Shaping a minibinder against a putative pterin-4-alpha-carbinolamine dehydratase

The surface covered by the binder consisted of a helix, the exposed edge of a neighbouring strand and the loops around them. It belonged to a putative pterin-4-alpha-carbinolamine dehydratase from Gammaproteobacteria, and the binder had 82 residues. All structures and binding effects described here were predicted by computer, not measured in a laboratory.

Target sequence: MTLKQEHCEACRADAPAASQAEIGAWRDEIPDWKLIEEEGVQKLERQFSFPDFVAAMAFTGKVAALAEAEGHHPALLTEWGKVTVTWWSHKLRGLHRNDFICAARTDALAND

Starting binder sequence: DNSYYFNFFFFSIEIEGDNLEAEAKDLRYRGRIVKVEKDGDRIRIEVRDKDGELLWVFVFRVKGLSEEEVREAFSKAFEAAR

A model of the two together, with the target as the first chain:
Amino acid sequence: MTLKQEHCEACRADAPAASQAEIGAWRDEIPDWKLIEEEGVQKLERQFSFPDFVAAMAFTGKVAALAEAEGHHPALLTEWGKVTVTWWSHKLRGLHRNDFICAARTDALAND
Amino acid sequence: DNSYYFNFFFFSIEIEGDNLEAEAKDLRYRGRIVKVEKDGDRIRIEVRDKDGELLWVFVFRVKGLSEEEVREAFSKAFEAAR
């Protein structure tokens, strides 16, 4: 089963953050996403390009709908011609499989 | 004169002034806290649940856009989210 076919599951506050081995394996399915770290918190980040602000906003809306449906939410920075999407798990202050699922499904929204 | 009204995804908000805190009016999202800050060409919207946990961070850069263009863009995002 690929990441883009999965749905997010409830993430308990005491769940372990993804191991480095898990992160490495799951990143293979989302190669365009960067692994970044902010204030000790690992995150997945990708920028998506569009012709103008209206197109960028429309994509922002699609990601918002995905996040509400899955019960898992990203940070979204929307600029003229660009949307930066950042996934991480707040409760873990790091990464969970849900972040990789949502990253893969975000990619699928961009390919429509 | 700094009042804004948006249909924003699954809730409606009414904002007065440049830096406001507001709650979602849609019953499905009642109890969510919406904070909106406008600083120059940047609009930041934070959404938290009733316990104060961060759900959303939206940041929009609107440099060079009219108020009407901004409203149209938010309308497009709302339609796309349906």

The binder's sixth strand paired with the target's strand through backbone hydrogen bonds to target Leu76 and Thr78. At one end, binder side chains met target Phe53 and Met57; at the other, target Glu68, His73 and His90. Each mutant was built on and compared with the best design so far, called the reference, beginning with this starting binder. Mutations always refer to the binder.

With L65A + F74L, predicted binding was much weaker. Binder Leu65, in a loop, had rested against target Phe53, and Phe74, in the helix, against target Met57. The mutant could not be placed reliably on the target. Both substitutions removed hydrophobic bulk, probably leaving this greasy patch poorly covered.

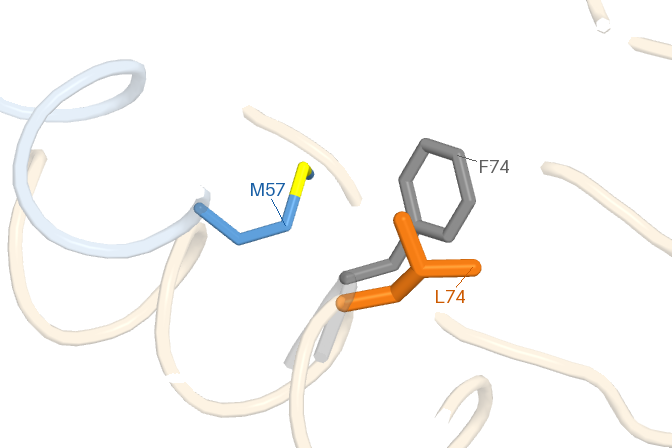
F74L beside target Met57, with the old side chain in gray, the new one in orange and the target's residues in blue. Here and below, any dashes link polar atoms that lie close in one sampled model; a bond that most other predictions lack is treated as absent in the text.

For F9I + A77W, predicted affinity decreased. The binder's loop residue Phe9 had lain against target Gly61 and Ala64, whereas isoleucine made no lasting contact. Tryptophan in the binder's helix kept the alanine's contact with target Met57 and reached target Thr60 too. Either the lost ring or the added bulk could have been responsible.

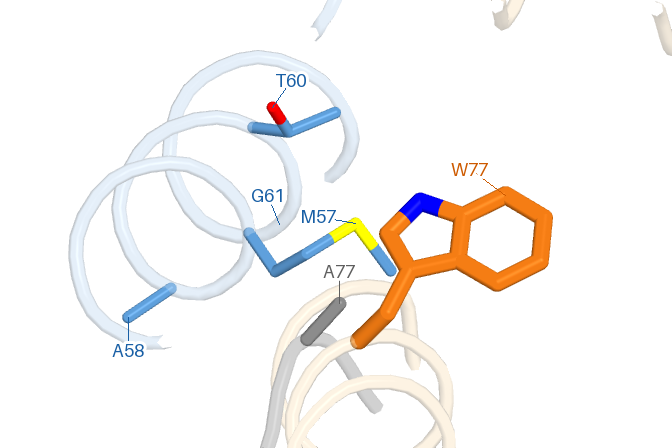
A77W with target Met57, Ala58, Thr60 and Gly61.

F9M + F74L + A81Q was a poorer predicted binder. It gave up the rings that covered target Gly61, Ala64 and Met57, and put a longer, polar side chain where binder Ala81 had grazed target Gly61. No dependable arrangement of the complex emerged, so the new contacts were unknown.

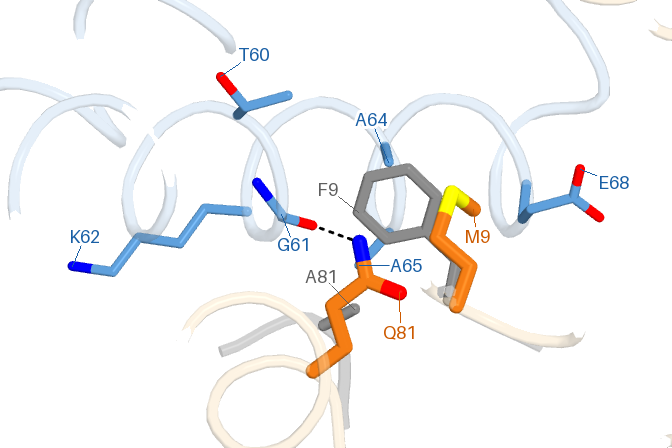
F9M and A81Q near target Gly61, Ala64, Ala65 and Glu68.

Predicted binding was sharply reduced by F58Y + L65V + A73N. Phe58, on the binder's pairing strand, had packed against target Thr60 and Leu76, while binder Leu65 and Ala73 had both touched target Phe53. The mutant's position was uncertain. Adding polar groups to largely nonpolar contacts, while shortening the leucine, may have spoiled the fit.

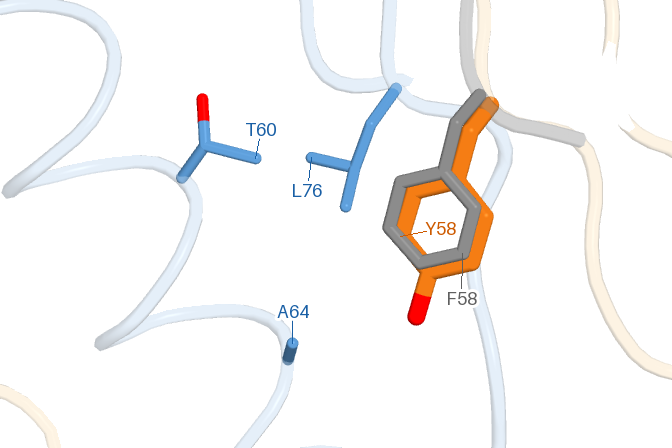
F58Y with target Thr60, Ala64 and Leu76.

L54F + F60Y gave weaker predicted binding. The binder's loop residue Leu54 had leaned on target His90, and its strand residue Phe60 on target Met57 and Thr78. The model settled on no clear complex. A tyrosine hydroxyl is costly to bury without a partner, although the larger ring at binder position 54 might equally have been at fault.

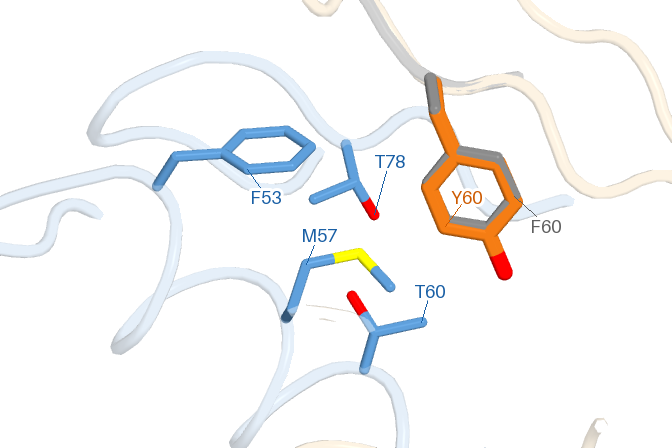
F60Y among target Phe53, Met57, Thr60 and Thr78.

With W56Y, predicted binding was much stronger. On the binder's pairing strand, tryptophan had packed against target Ala64, Ala67, Glu68, His73 and Pro74 and hydrogen-bonded to that glutamate. Tyrosine kept all of this and added a hydrogen bond to the backbone of target Ala64. Next door, binder Val57 gained a backbone hydrogen bond with target Pro74. The slimmer ring with its polar tip apparently sat better in this niche and let the strands pair further. This mutant became the reference.

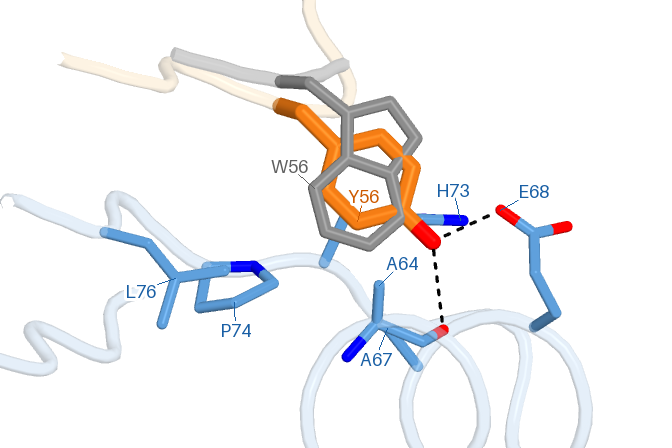
W56Y with target Ala64, Ala67, Glu68, His73, Pro74 and Leu76.

Predicted affinity decreased steeply with R32E + L54N + L55I. The binder's loop residue Arg32 had formed a salt bridge with target Glu68, which a glutamate would be expected to repel. Binder Leu54 had packed on target His90, also bonding to it through the backbone, and Leu55 had touched target His73. With no trustworthy model of the complex, charge reversal remained only a plausible explanation.

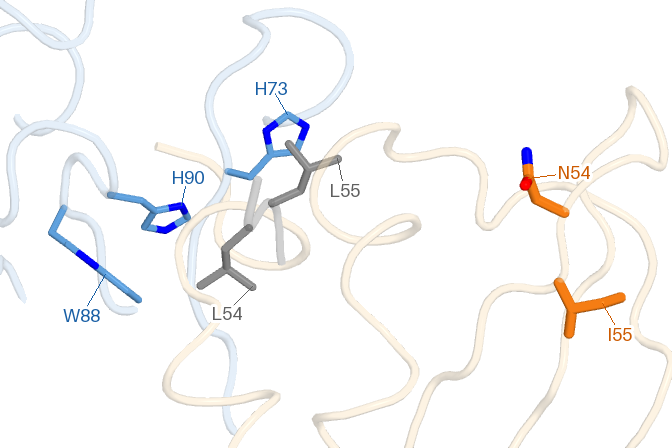
L55I and L54N, overlaid on the reference's pose, near target His73, Trp88 and His90.

F60E + L65F was a far poorer predicted binder, and its placement was unresolved. A charged carboxylate replaced the binder ring that had lain against target Met57 and Thr78, probably a bad exchange in such nonpolar surroundings. The phenylalanine replacing the leucine beside target Phe53 could not be judged separately.

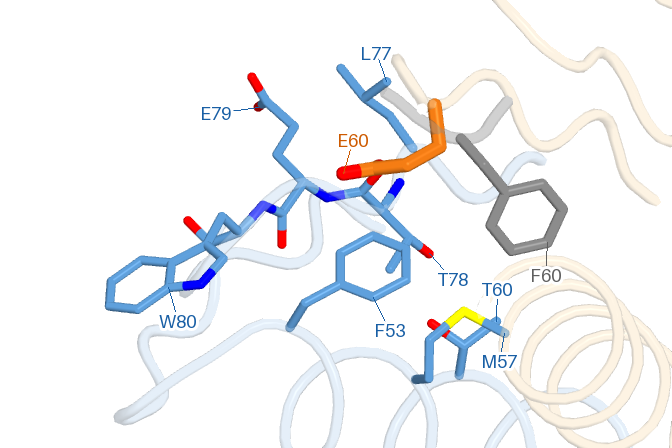
F60E, overlaid on the reference's pose, with target Phe53, Met57, Thr60 and Thr78.

R32L + L54M + F60K also left predicted binding greatly reduced, without a convincing complex. Leucine could not keep the salt bridge to target Glu68, methionine altered the side chain beside target His90, and lysine brought a positive charge to the site by target Met57. Neither charge had fared well at binder position 60, though both came with other mutations.

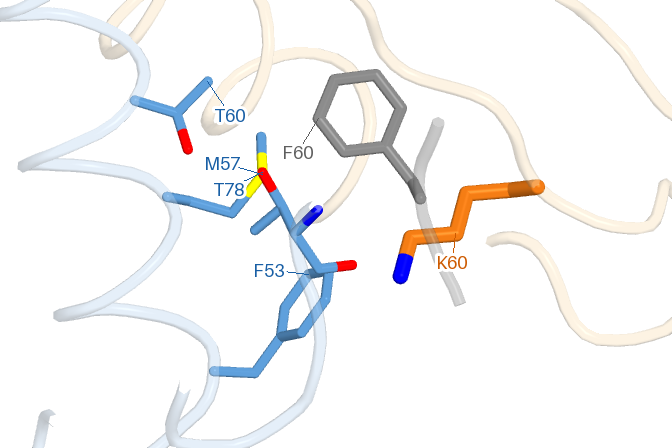
F60K, overlaid on the reference's pose, with target Phe53, Met57, Thr60 and Thr78.

After F78Y, predicted binding was essentially unchanged. Neither ring at this position in the binder's helix touched the target consistently, which probably explained why the hydroxyl mattered so little. Binder Phe9 picked up a contact with target Gly61, but the mutation was not carried forward.

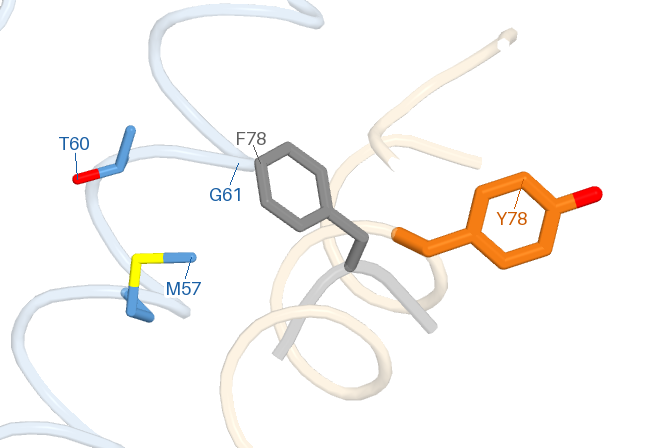
F78Y near target Met57, Thr60 and Gly61.

For R32W + L55E + V59F, predicted binding was far weaker. Binder Glu55 added hydrogen bonding to target His73, and Phe59 preserved the valine's strand pairing and packing on target Leu77. However, tryptophan lost the salt bridge to target Glu68, binder Val57 lost its bond to target Pro74, and binder Arg61 no longer packed on target Leu77. These losses seemed to outweigh the new polar contacts.

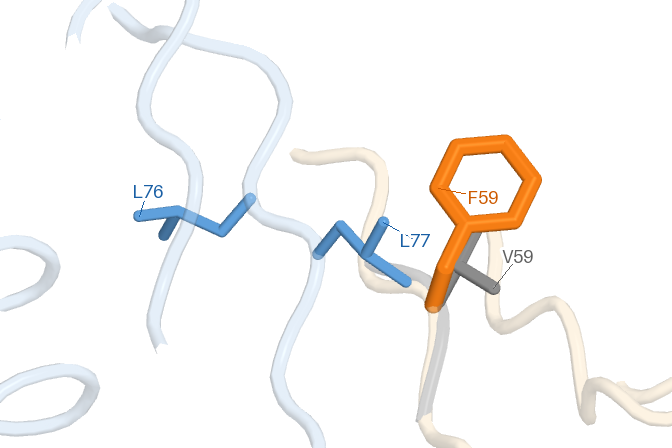
V59F beside target Leu76 and Leu77.

Y56W + F58Y + A77H decreased predicted affinity substantially. The restored tryptophan touched only target His73, and the bond from binder Val57 to target Pro74 disappeared. Binder Tyr58 packed on target Ala64 and Leu76 in place of Thr60 and Leu76, while His77 stayed on target Met57. Tryptophan had made fuller contact in the starting design, so the accompanying mutations may have shifted the binder.

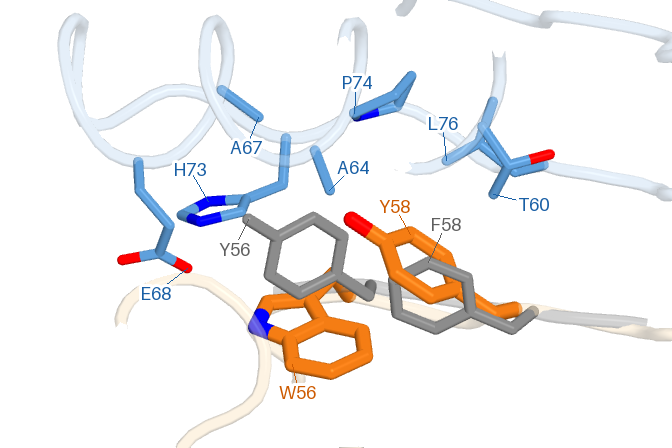
Y56W and F58Y with target Thr60, Ala64, Glu68, His73 and Leu76.

Predicted binding fell heavily with L54N + V62W. Asparagine removed the hydrophobic side chain beside target His90, and tryptophan added bulk to a binder loop where valine had only brushed target Phe53. The mutant had no well-defined position, leaving open whether lost packing or crowding mattered more.

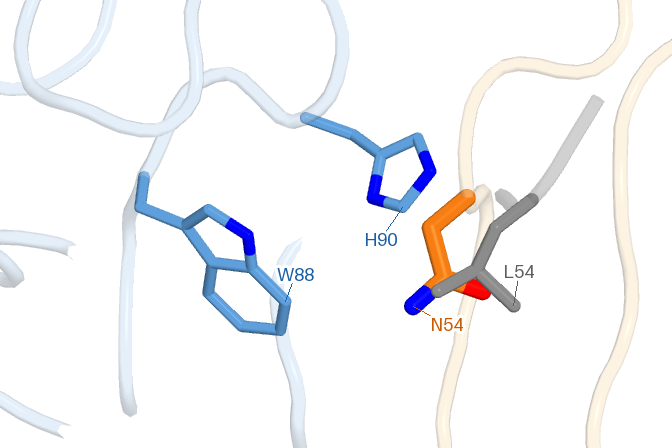
L54N near target Trp88 and His90.

With F10M + L55F, predicted binding was reduced. Methionine in the binder's loop scarcely reached target Glu68, where phenylalanine had packed. Binder Phe55 added target His90 to the leucine's contact with His73, and binder Asp49 and Glu53 found polar partners in target His90 and Arg93. Yet binder Leu54 lost its packing on target His90, Arg32 its salt bridge, and Tyr56 its bond to the backbone of target Ala64. The new contacts apparently displaced more valuable ones.

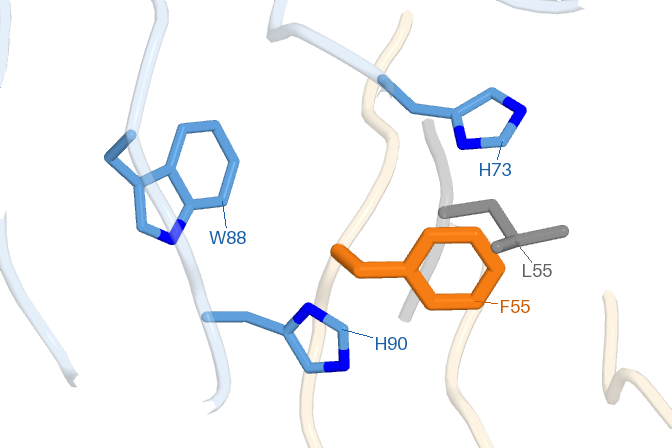
L55F with target His73, Trp88 and His90.

Y56H + L65N + F78I made a much poorer predicted binder. Histidine hydrogen-bonded to target Glu68 and His73, but lacked the tyrosine's packing on target Ala64, Ala67, Glu68 and Pro74, and its bond to the Ala64 backbone. Binder Asn65 let go of target Phe53, while position 78 remained out of contact. Polar interactions seemed unable to replace the packing lost at both ends.

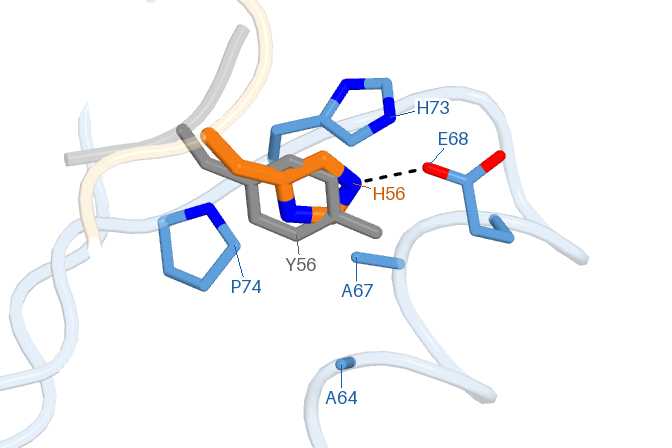
Y56H with target Ala64, Ala67, Glu68, His73 and Pro74.

L55K + A77R + F78E weakened predicted binding. Binder Lys55 still touched target His73, Arg77 still touched target Met57, and Glu78 made no regular contact. Only the packing of binder Ala81 on target Gly61 was lost, so the contacts explained little. The long arginine may have held the helices apart.

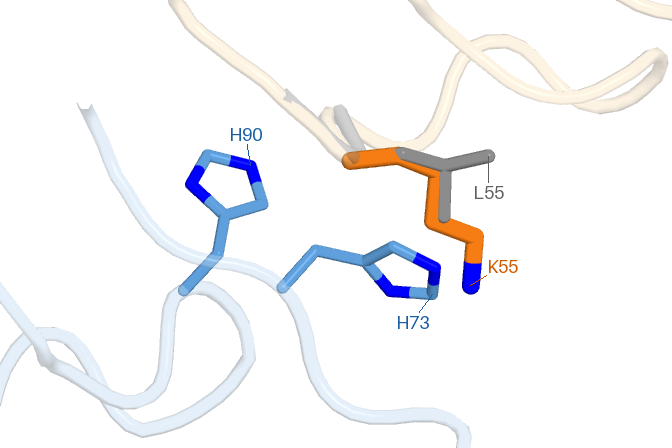
L55K near target His73 and His90.

For L20A + K76A, predicted affinity increased. Position 20, in the binder's third strand, stayed clear of the target. In the binder's helix, Lys76 had made no stable contact, and alanine just grazed target Val54 and Ala58. Removing a long, charged side chain may have eased the helix's approach, but such light contacts did not establish the cause. Both mutations joined W56Y in the reference.

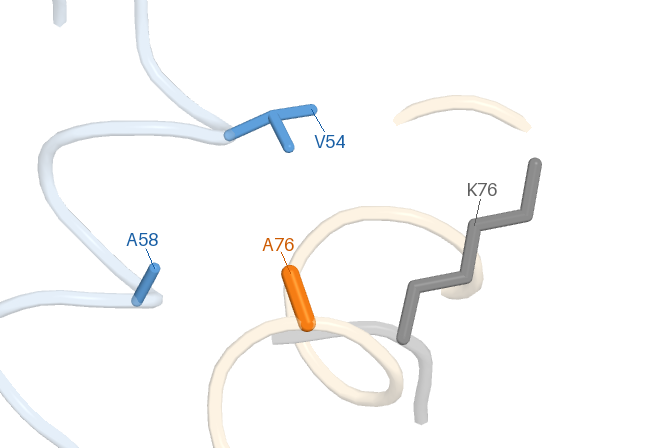
K76A beside target Val54 and Ala58.

Predicted binding was improved by V36A + A73G + A77G. Position 36, in the binder's fourth strand, made no contact before or after. In the binder's helix, Ala73 had packed on target Phe53, Val54 and Met57, and Ala77 on target Met57; the glycines only skimmed this surface. Binder Phe8 now reached target Met57, while binder Val62 left target Phe53. Glycine usually destabilizes a helix, but here a flatter face may have allowed a better fit. All three mutations entered the reference.

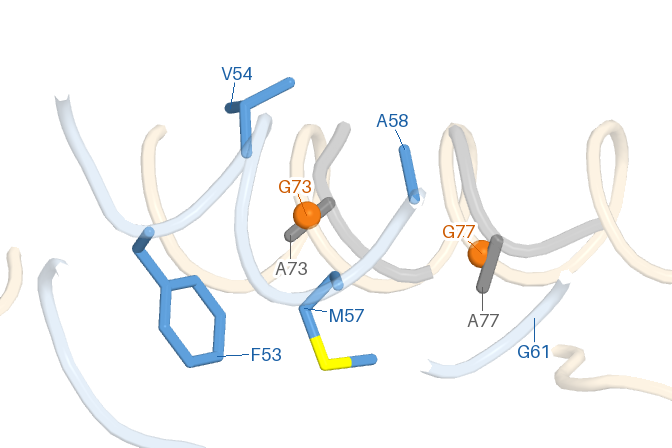
A73G and A77G facing target Phe53, Val54, Met57, Ala58 and Gly61.

With G73V, predicted binding was much weaker. Valine packed on target Phe53 and Met57, which glycine had only skimmed, and binder Val62 and Phe78 also gained contacts. However, binder Phe8 lost target Met57, Tyr29 lost target Glu68, and Ala80 lost target Ala58. As the only mutation, the branched side chain was responsible, probably by wedging the helix into a less favorable position.

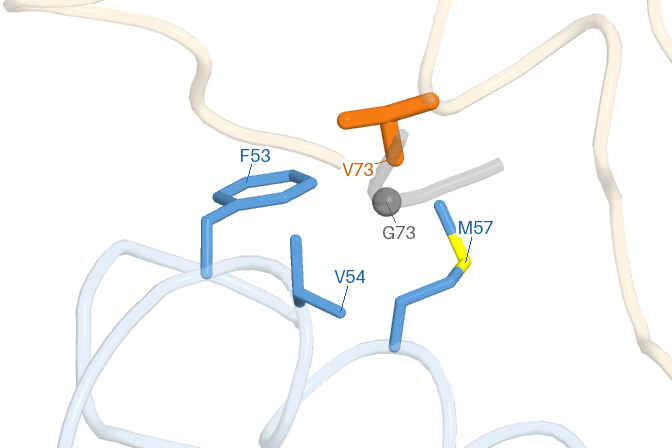
G73V against target Phe53, Val54 and Met57.

The best design overall therefore carried L20A + V36A + W56Y + A73G + K76A + A77G. It was a far better predicted binder than the starting design, with a confidently modelled interface.

Final binder sequence: DNSYYFNFFFFSIEIEGDNAEAEAKDLRYRGRIVKAEKDGDRIRIEVRDKDGELLYVFVFRVKGLSEEEVREGFSAGFEAAR

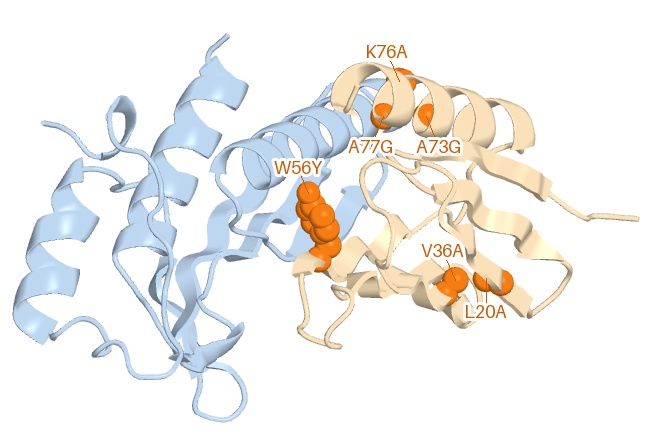
The final complex, with the target in pale blue, the binder in pale orange and side chains that differ from the start as orange spheres.

For this target, the predictions favored a binder strand paired with target Pro74, Leu76 and Thr78, here through Val57, Val59 and Arg61, the last also forming a salt bridge with target Glu79. The clearest preference was for tyrosine at binder position 56, filling the niche by target Ala64, Glu68 and His73 while hydrogen-bonding within it.

Other preferences came mostly from combined mutations and were less certain. The predictions favored keeping binder Arg32 opposite target Glu68, Phe9 by target Ala64, and Leu54 and Leu55 by the target's histidines. They also favored hydrophobic side chains at binder positions 58, 60, 65 and 74, covering target Leu76, Met57 and Phe53, with very small residues at binder positions 73, 76 and 77 facing the target's helix. They argued against bulk on that face, especially valine at binder position 73, against charge at binder position 60, and against gaining peripheral contacts at the expense of those around binder Tyr56.